# Reshaping an antibody interface against an acyl carrier protein

The starting design was an antibody Fv that sat against helices and adjoining loops of an acyl carrier protein from Actinomycetes.

Target: MDRVYDRLVTLLSDKFEVDPGQIGPDVTLDELALDSLAVVELYVTLQEEWQVPLDDSAAAADLTVTDVARAVTALLDTTGPSTGHEAVQ

Starting design: VH: EVQLVQSGAEVKKPGSSVKVSCKASGGSFKWNIFSWVRQAPGQGLEWMGGIFLLGNATNYAQKFQGRVTITADESTSTAYMELSSLRSEDTAVYYCARLDLRRDLGYSWGQGTLVTVSS VL: NFMLTQPHSVSESPGKTVTISCTRSSGSIGSNDVYWYQQRPGSAPTTVIYRNNKRPSGVPDRFSGSIDSSSNSASLTISGLKTEDEADYYCQSSESPFSPEVFGGGTKLTVL

In silico complex, binder last:
Amino acid sequence: MDRVYDRLVTLLSDKFEVDPGQIGPDVTLDELALDSLAVVELYVTLQEEWQVPLDDSAAAADLTVTDVARAVTALLDTTGPSTGHEAVQ
Amino acid sequence: EVQLVQSGAEVKKPGSSVKVSCKASGGSFKWNIFSWVRQAPGQGLEWMGGIFLLGNATNYAQKFQGRVTITADESTSTAYMELSSLRSEDTAVYYCARLDLRRDLGYSWGQGTLVTVSS
Amino acid sequence: NFMLTQPHSVSESPGKTVTISCTRSSGSIGSNDVYWYQQRPGSAPTTVIYRNNKRPSGVPDRFSGSIDSSSNSASLTISGLKTEDEADYYCQSSESPFSPEVFGGGTKLTVL
């Protein structure tokens, strides 16, 4: 669904002040001049907005706009975190 | 590029459980979706469920809900599928398959694990 | 949820062309990407078409994929059939990259 992509573009332009003319599906976050802190803040914003468990520890500046949108879209169809996940807390 | 190596064949009694492992080498494990697909003798491919490591999320086919548990261990790059309350109709080859969400070229498949359930 | 329906079997002579259909029961075939897998006897499946019409490296260009919105179906076309193409072929799709996967029932291709 393209609604996540369209919203991501708006978020980048409005909150992160990216020039809309620079945003495209194959453009990476670092090509949009987002530094590592901005990429983490984008992930946190997306987690809150879409209510998905988008782990910000996996945030990377070499992700394309499409990569981020596909990750959010994939997580929208889940029932939440895996109960069998082996994690140290 | 990614190779998936599964654990060996197993013979199980009805009512028991089996846990199949799938070790991935290469690639970015976090962005992978691991699916488990089984194939009974002479039958087609049947999706059982999967795990998406980035979100630590699982999905299960309704048929297997309550009997299947899919987990992963990032430190060893290994996905697991456990099927409980085994019956003779669970005799099948169990495949793990991996999709790289960042570079979607379709599933890469493990070699399969034969699980035979017999008295 | 939707189903993907394939013919149970198809056959054709070496050198000829065969088309295997994959019809979606509800919703549009074009809403989600379709994948095609080849499975030779005793072997694991391998990808021959991804994202509707793309070939992985190493898959011959005689394999092609297409989408037909009017019949709500995807097709795998194999031209210049070789005996090594004899296998089972499965289409697959899902409503999103991590939603429940839907496989077609599989098509046995015999090369006579």
């Amino acid at each position: 669904m393209d609604r996540v992509y369209d919203r991501l573009v708006t978020l980048l332009s409005d909150k992160f002040e990216v020039d809309p003319g620079q945003i495209g599906p194959d453009v990476t976050l670092d090509e949009l001049a987002l530094d590592s802190l901005a990429v983490v803040e984008l992930y946190v914003t997306l987690q809150e907005e879409w209510q998905v468990p988008l782990d910000d520890s996996a945030a990377a500046a070499d992700l394309t706009v499409t990569d981020v949108a596909r990750a959010v879209t994939a997580l929208l169809d889940t029932t939440g975190p895996s109960t069998g996940h082996e994690a140290v807390q | 590029e990614v190779q998936l190596v599964q654990s060996g064949a197993e013979v199980k009694k009805p009512g028991s459980s089996v846990k199949v492992s799938c070790k991935a080498s290469g690639g970015s494990f976090k962005w992978n979706i691991f699916s488990w697909v089984r194939q009974a003798p002479g039958q087609g491919l049947e999706w059982m469920g999967g795990i998406f490591l980035l979100g630590n999320a699982t999905n299960y086919a309704q048929k297997f809900q309550g009997r299947v548990t899919i987990t992963a261990d990032e430190s060893t790059s290994t996905a697991y599928m456990e099927l409980s309350s085994l019956r003779s109709e669970d005799t099948a080859v169990y495949y793990c398959a991996r999709l790289d969400l960042r570079r979607d070229l379709g599933y890469s498949w493990g070699q399969g694990t034969l699980v035979t359930v017999s008295s | 949820n939707f189903m993907l329906t394939q013919p149970h079997s198809v056959s054709e002579s070496p050198g000829k062309t065969v088309t295997i259909s994959c019809t979606r029961s509800s919703g549009s075939i074009g809403s989600n990407d379709v994948y095609w897998y080849q499975q030779r006897p005793g072997s694991a499946p391998t990808t021959v078409i991804y994202r509707n019409n793309k070939r992985p490296s190493g898959v011959p260009d005689r394999f092609s994929g297409s989408i037909d919105s009017s019949s709500n179906s995807a097709s795998l076309t194999i031209s210049g059939l070789k005996t090594e193409d004899e296998a089972d072929y499965y289409c697959q799709s899902s409503e999103s990259p991590f939603s429940p996967e839907v496989f077609g029932g599989g098509t046995k291709l015999t090369v006579l």

All structures and binding outcomes here were computed, with no experimental measurements behind them. H: and L: mark the antibody's heavy and light chains, each numbered sequentially; unprefixed residues belong to the target.

H:Trp31, H:Phe52 and L:Phe98 covered a largely nonpolar patch including Leu63, Ala71, Ala74 and Leu75. Around it, salt bridges joined H:Lys30 to Asp55, H:Arg102 to Asp62 and Asp67, and H:Asp104 to Arg70.

## H:G55A + L:E101K

H:Gly55, in CDR-H2, grazed Pro53 and Leu75, while L:Glu101, in CDR-L3, had no lasting target contact. With alanine and lysine in their places, predicted binding was essentially unchanged, and the start remained the working design. H:Ala55 met Thr78 in a shifted pose, but H:Trp31 left Leu63, perhaps offsetting that gain.

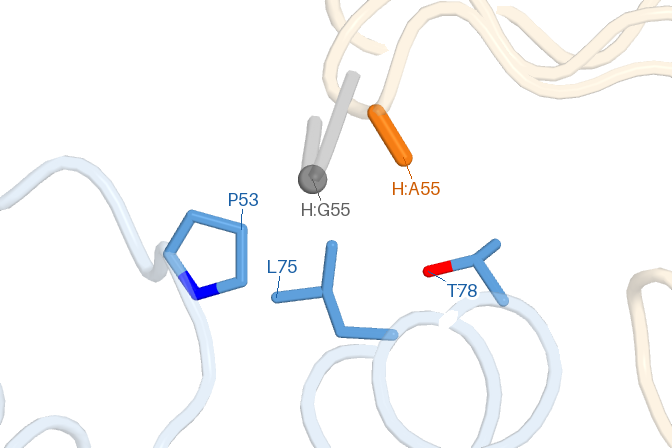
H:G55A is shown with Pro53, Leu75 and Thr78, the old side chain gray, the new one orange and target residues blue. Each close-up shows one of several predicted models, with close polar atoms joined by dashes; the text follows the consensus of the predictions, so the two can differ.

## H:F52W

Tryptophan replaced H:Phe52, the CDR-H2 ring lying against Ala74 and Leu75. The change was predicted to be harmful. No reliable pose emerged, but the larger ring may have fitted this surface poorly.

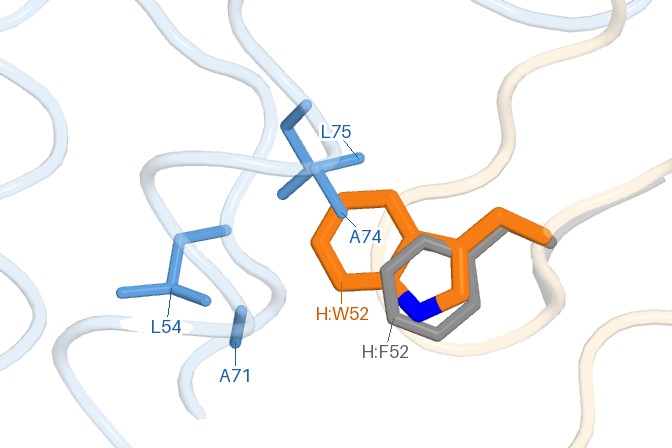
H:F52W is overlaid on the earlier pose with Leu54, Ala71, Ala74 and Leu75.

## H:F52T + H:L101Q

Threonine replaced the same ring, and glutamine replaced H:Leu101 of CDR-H3, which touched Arg70 and Ala71 and hydrogen-bonded to Arg70 through its backbone. Predicted binding was reduced, and the variant's placement was uncertain. Either polar substitution could have weakened nonpolar packing.

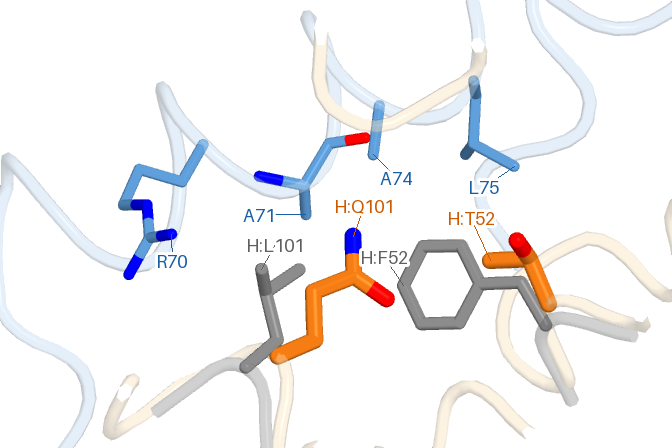
H:F52T + H:L101Q is overlaid on the earlier pose with Arg70, Ala71, Ala74 and Leu75.

## H:L101Y + L:S99T

H:Leu101, against Arg70 and Ala71, became tyrosine, while L:Ser99, which brushed Asp77 from CDR-L3, became threonine. The pair was computed to be unfavorable and gave no dependable pose. Tyrosine may have been too bulky, although its effect was not isolated.

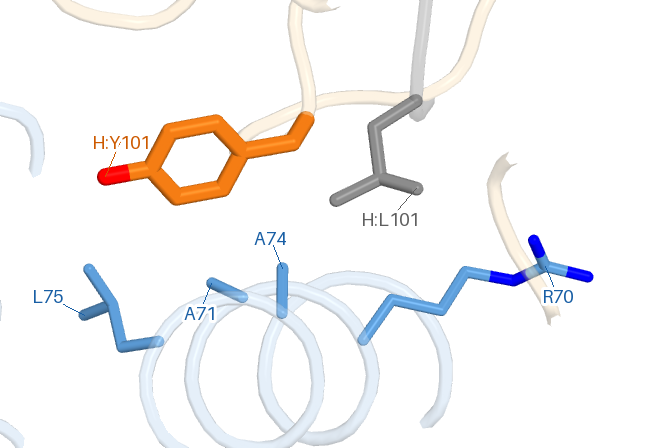
H:L101Y is shown with Arg70, Ala71, Ala74 and Leu75.

## H:G55M + H:L101Q

Methionine replaced H:Gly55 near Pro53 and Leu75, and glutamine replaced H:Leu101 beside Arg70 and Ala71. Predicted binding was reduced. Without a trustworthy pose, crowding by methionine and poorer packing by glutamine both remained plausible.

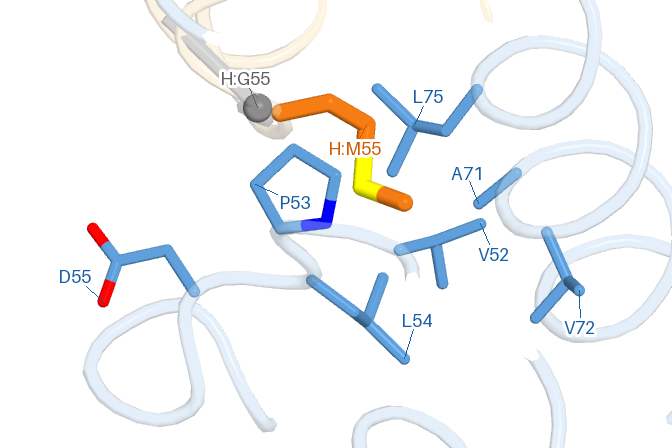
H:G55M is overlaid on the earlier pose with target residues including Pro53, Leu54 and Leu75.

## H:G106K

H:Gly106, a CDR-H3 residue with no stable target contact, became lysine. Predicted binding was improved, and this variant became the working design. The lysine made no steady contact either, but the pose shifted: Arg70 lost its salt bridge to H:Asp104 and gained a backbone hydrogen bond from H:Arg103 and packing from H:Leu105 and L:Phe98. Replacing a flexible glycine may have favored a different loop shape.

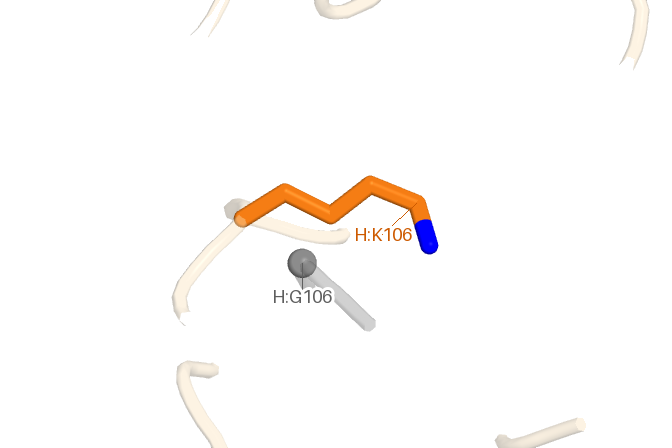
H:G106K is shown with no target residue close enough to draw.

## H:G55A

H:Gly55, now grazing only Pro53, was changed to alanine alone. This was predicted to be harmful, and the complex could not be modelled with confidence. Glycine may have allowed a loop geometry less accessible to alanine.

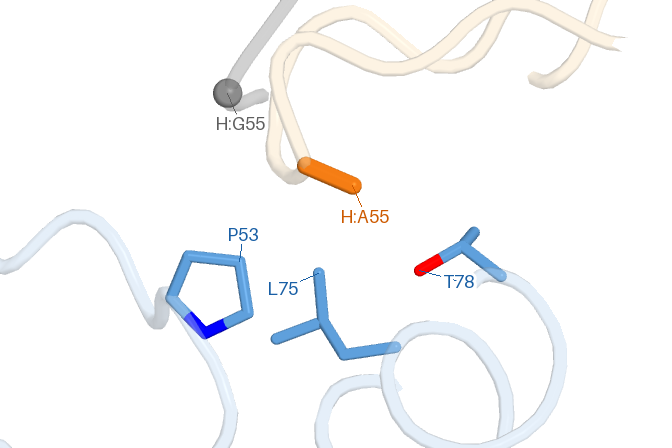
H:G55A is shown with Pro53, Leu75 and Thr78.

## H:L53P + L:S31D

Proline replaced H:Leu53 in CDR-H2 and aspartate replaced L:Ser31 in CDR-L1; neither original residue consistently touched the target. The pair was computed to be favorable and was carried forward. The new residues also lacked steady contacts, so the interface did not explain the gain.

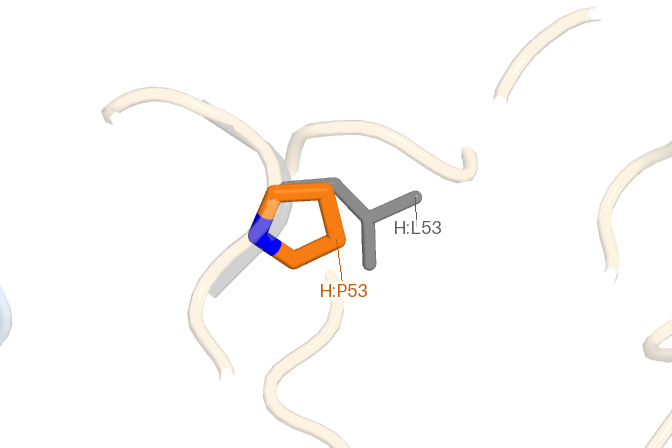
H:L53P is shown with no target residue near enough to draw.

## H:W31Y + H:F52T

H:Trp31 of CDR-H1, resting on Leu63, Asp67 and Ala71, became tyrosine. H:Phe52, now covering Ala71, Ala74 and Leu75, became threonine. Predicted binding was greatly reduced, with no convincing pose. Shrinking both side chains probably removed much of the nonpolar contact.

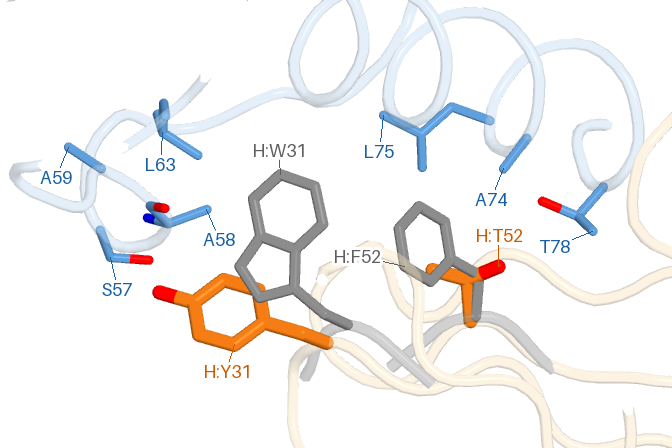
H:W31Y + H:F52T is overlaid on the earlier pose with target residues including Ala58, Leu63, Ala74 and Leu75.

## H:G55A with H:Pro53 present

Alanine again replaced H:Gly55, which lightly touched Pro53 and Leu75. The change was computed to be strongly unfavorable. H:Ala55 settled against Pro53, but the shifted pose lost packing between H:Phe52 and Ala71, H:Asn59 and Thr78, and L:Ser96 and Asp77. The added methyl group seemed to disturb the wider fit, at a cost that depended on the surrounding sequence.

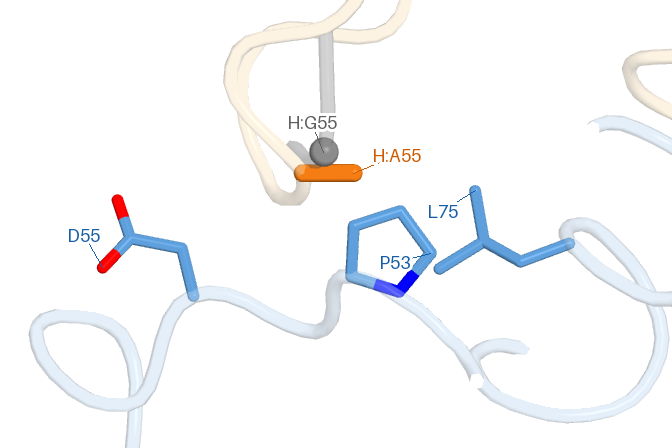
H:G55A is shown with Pro53, Asp55 and Leu75.

## H:N59K + H:L101I

H:Asn59 of CDR-H2, against Thr78, became lysine, and H:Leu101, now contacting only Arg70, became isoleucine. The pair was predicted to be helpful and entered the working design.

H:Lys59 kept the Thr78 contact and formed a salt bridge with Asp77. H:Ile101 retained the backbone hydrogen bond and packed against both Arg70 and Ala71. As the pose shifted, Asp77 gained a hydrogen bond from L:Ser99 but approached the like-charged L:Glu101. Charge pairing, closer packing or both could have produced the gain.

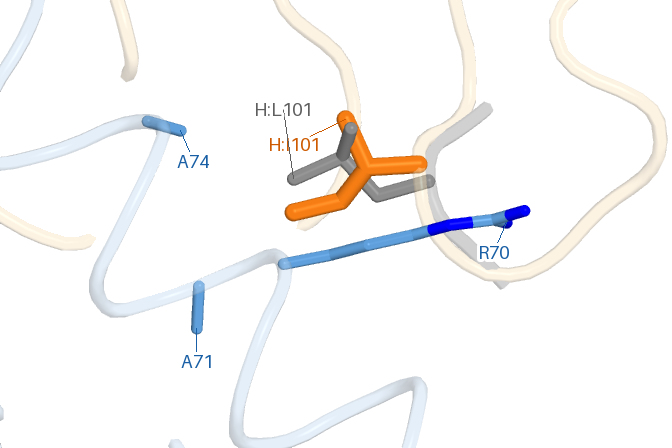
H:L101I is shown with Arg70, Ala71 and Ala74.

## L:S96T

L:Ser96 of CDR-L3, hydrogen-bonded to Asp77, became threonine. Predicted binding was about unchanged, and serine was retained. Threonine instead packed against Asp77, which also lost its bonds to H:Lys59 and L:Ser99. New packing, including L:Pro97 against Thr73, may have compensated.

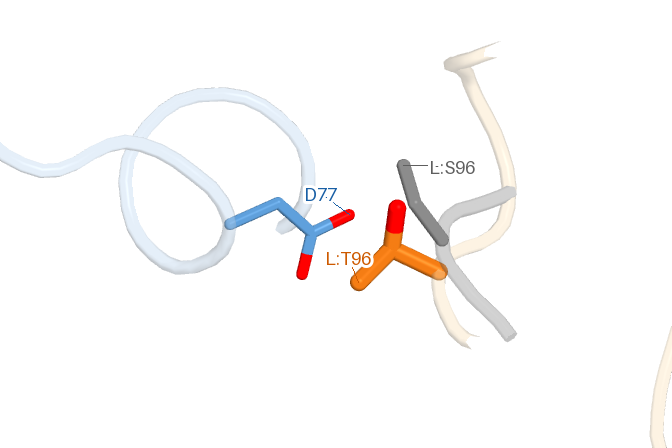
L:S96T is shown with Asp77.

## L:S96G

Glycine replaced L:Ser96, removing the side chain beside Asp77. Predicted binding was sharply reduced. Glycine scarcely reached Asp77, H:Lys59 traded its salt bridge for a hydrogen bond to that residue's backbone, and H:Leu54 left Ala58. Since threonine had been tolerated, a small side chain here probably helped hold the loop against the target.

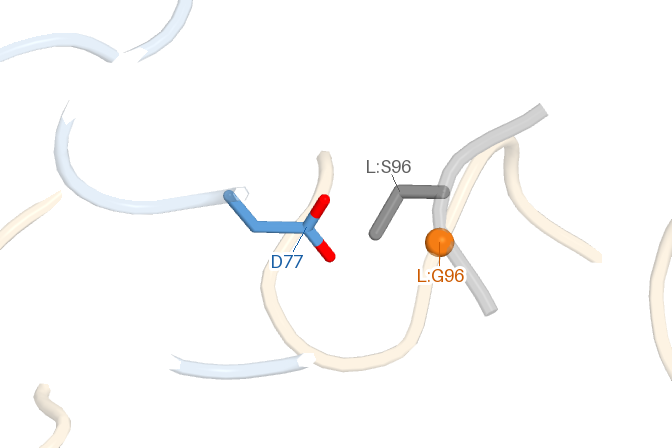
L:S96G is shown with Asp77.

## H:I101L + L:S96G

H:Ile101, against Arg70 and Ala71, reverted to leucine, while L:Ser96, bonded to Asp77, became glycine. This was predicted to be very harmful. Leucine moved to Ala74 without the backbone bond to Arg70, and the H:Lys59 salt bridge disappeared, although L:Asp33 paired with Arg70. Glycine alone had already been costly, so leucine's share was unclear.

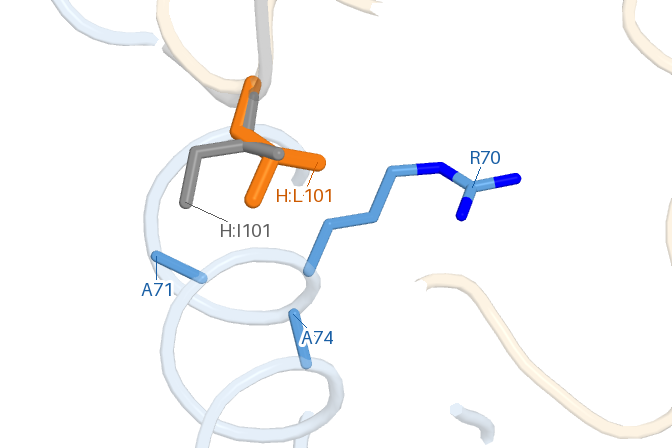
H:I101L is shown with Arg70, Ala71 and Ala74, the old binder overlaid on the new pose.

## H:I101F + L:S96Q

Phenylalanine replaced H:Ile101 at Arg70 and Ala71, and glutamine replaced L:Ser96 at Asp77. The combination was computed to be highly unfavorable and yielded no credible pose. Either larger side chain might have crowded the helix.

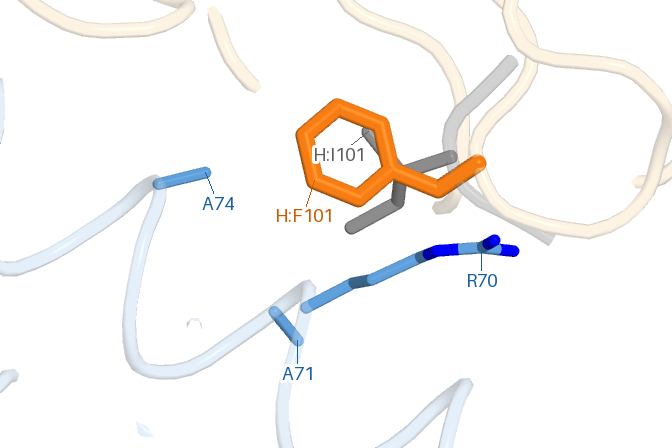
H:I101F is shown with Arg70, Ala71 and Ala74.

## H:K30H + H:I101F

H:Lys30 of CDR-H1, now touching Ser57, became histidine, and H:Ile101, at Arg70 and Ala71, became phenylalanine. Predicted binding was greatly reduced, and the pose was unresolved. Phenylalanine, shared with the preceding variant, was a likely cause but was never tested alone.

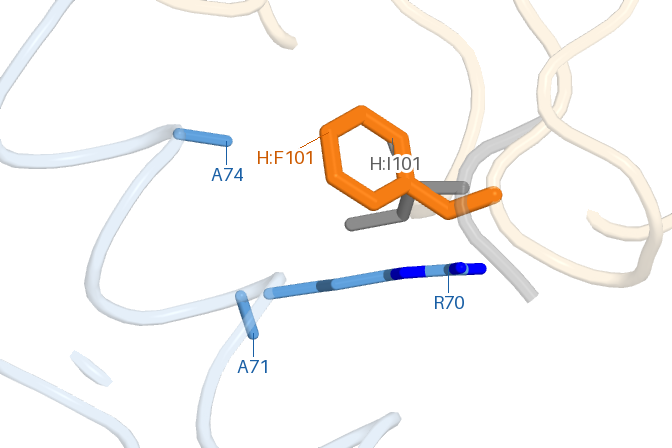
H:I101F is overlaid on the earlier pose with Arg70, Ala71 and Ala74.

## The final design and what the target favored

The best design carried H:L53P + H:N59K + H:L101I + H:G106K + L:S31D. Its predicted binding was greatly improved over the start, with moderate confidence in the modelled interface.

Final design: VH: EVQLVQSGAEVKKPGSSVKVSCKASGGSFKWNIFSWVRQAPGQGLEWMGGIFPLGNATKYAQKFQGRVTITADESTSTAYMELSSLRSEDTAVYYCARLDIRRDLKYSWGQGTLVTVSS VL: NFMLTQPHSVSESPGKTVTISCTRSSGSIGDNDVYWYQQRPGSAPTTVIYRNNKRPSGVPDRFSGSIDSSSNSASLTISGLKTEDEADYYCQSSESPFSPEVFGGGTKLTVL

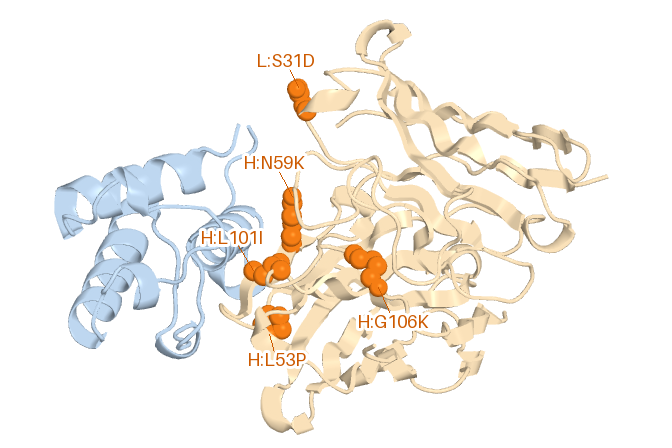
The final complex is shown with the target pale blue, the binder pale orange and side chains differing from the start as orange spheres.

The predictions favored a nonpolar center: H:Trp31 over Ala58, Leu63 and Ala71, H:Phe52 over Ala71, Ala74 and Leu75, and L:Phe98 over Arg70, Thr73 and Ala74. Beside these rings, they favored aliphatic H:Ile101, whose backbone joined that of H:Arg103 in holding Arg70.

At the acidic edges, the preferred model paired H:Arg102 with Asp62 and Asp67, and H:Lys59 with Asp77, supported by the small hydroxyl-bearing L:Ser96 and L:Ser99. Like charges remained close, with L:Arg51 near Arg70 and L:Glu101 near Asp77. Changes outside direct contact also mattered, most clearly H:G106K.

The predictions argued against replacing H:Phe52, enlarging H:Gly55 or removing the side chain of L:Ser96. They also disfavored aromatic residues or glutamine at heavy-chain position 101, though that evidence came only from paired changes.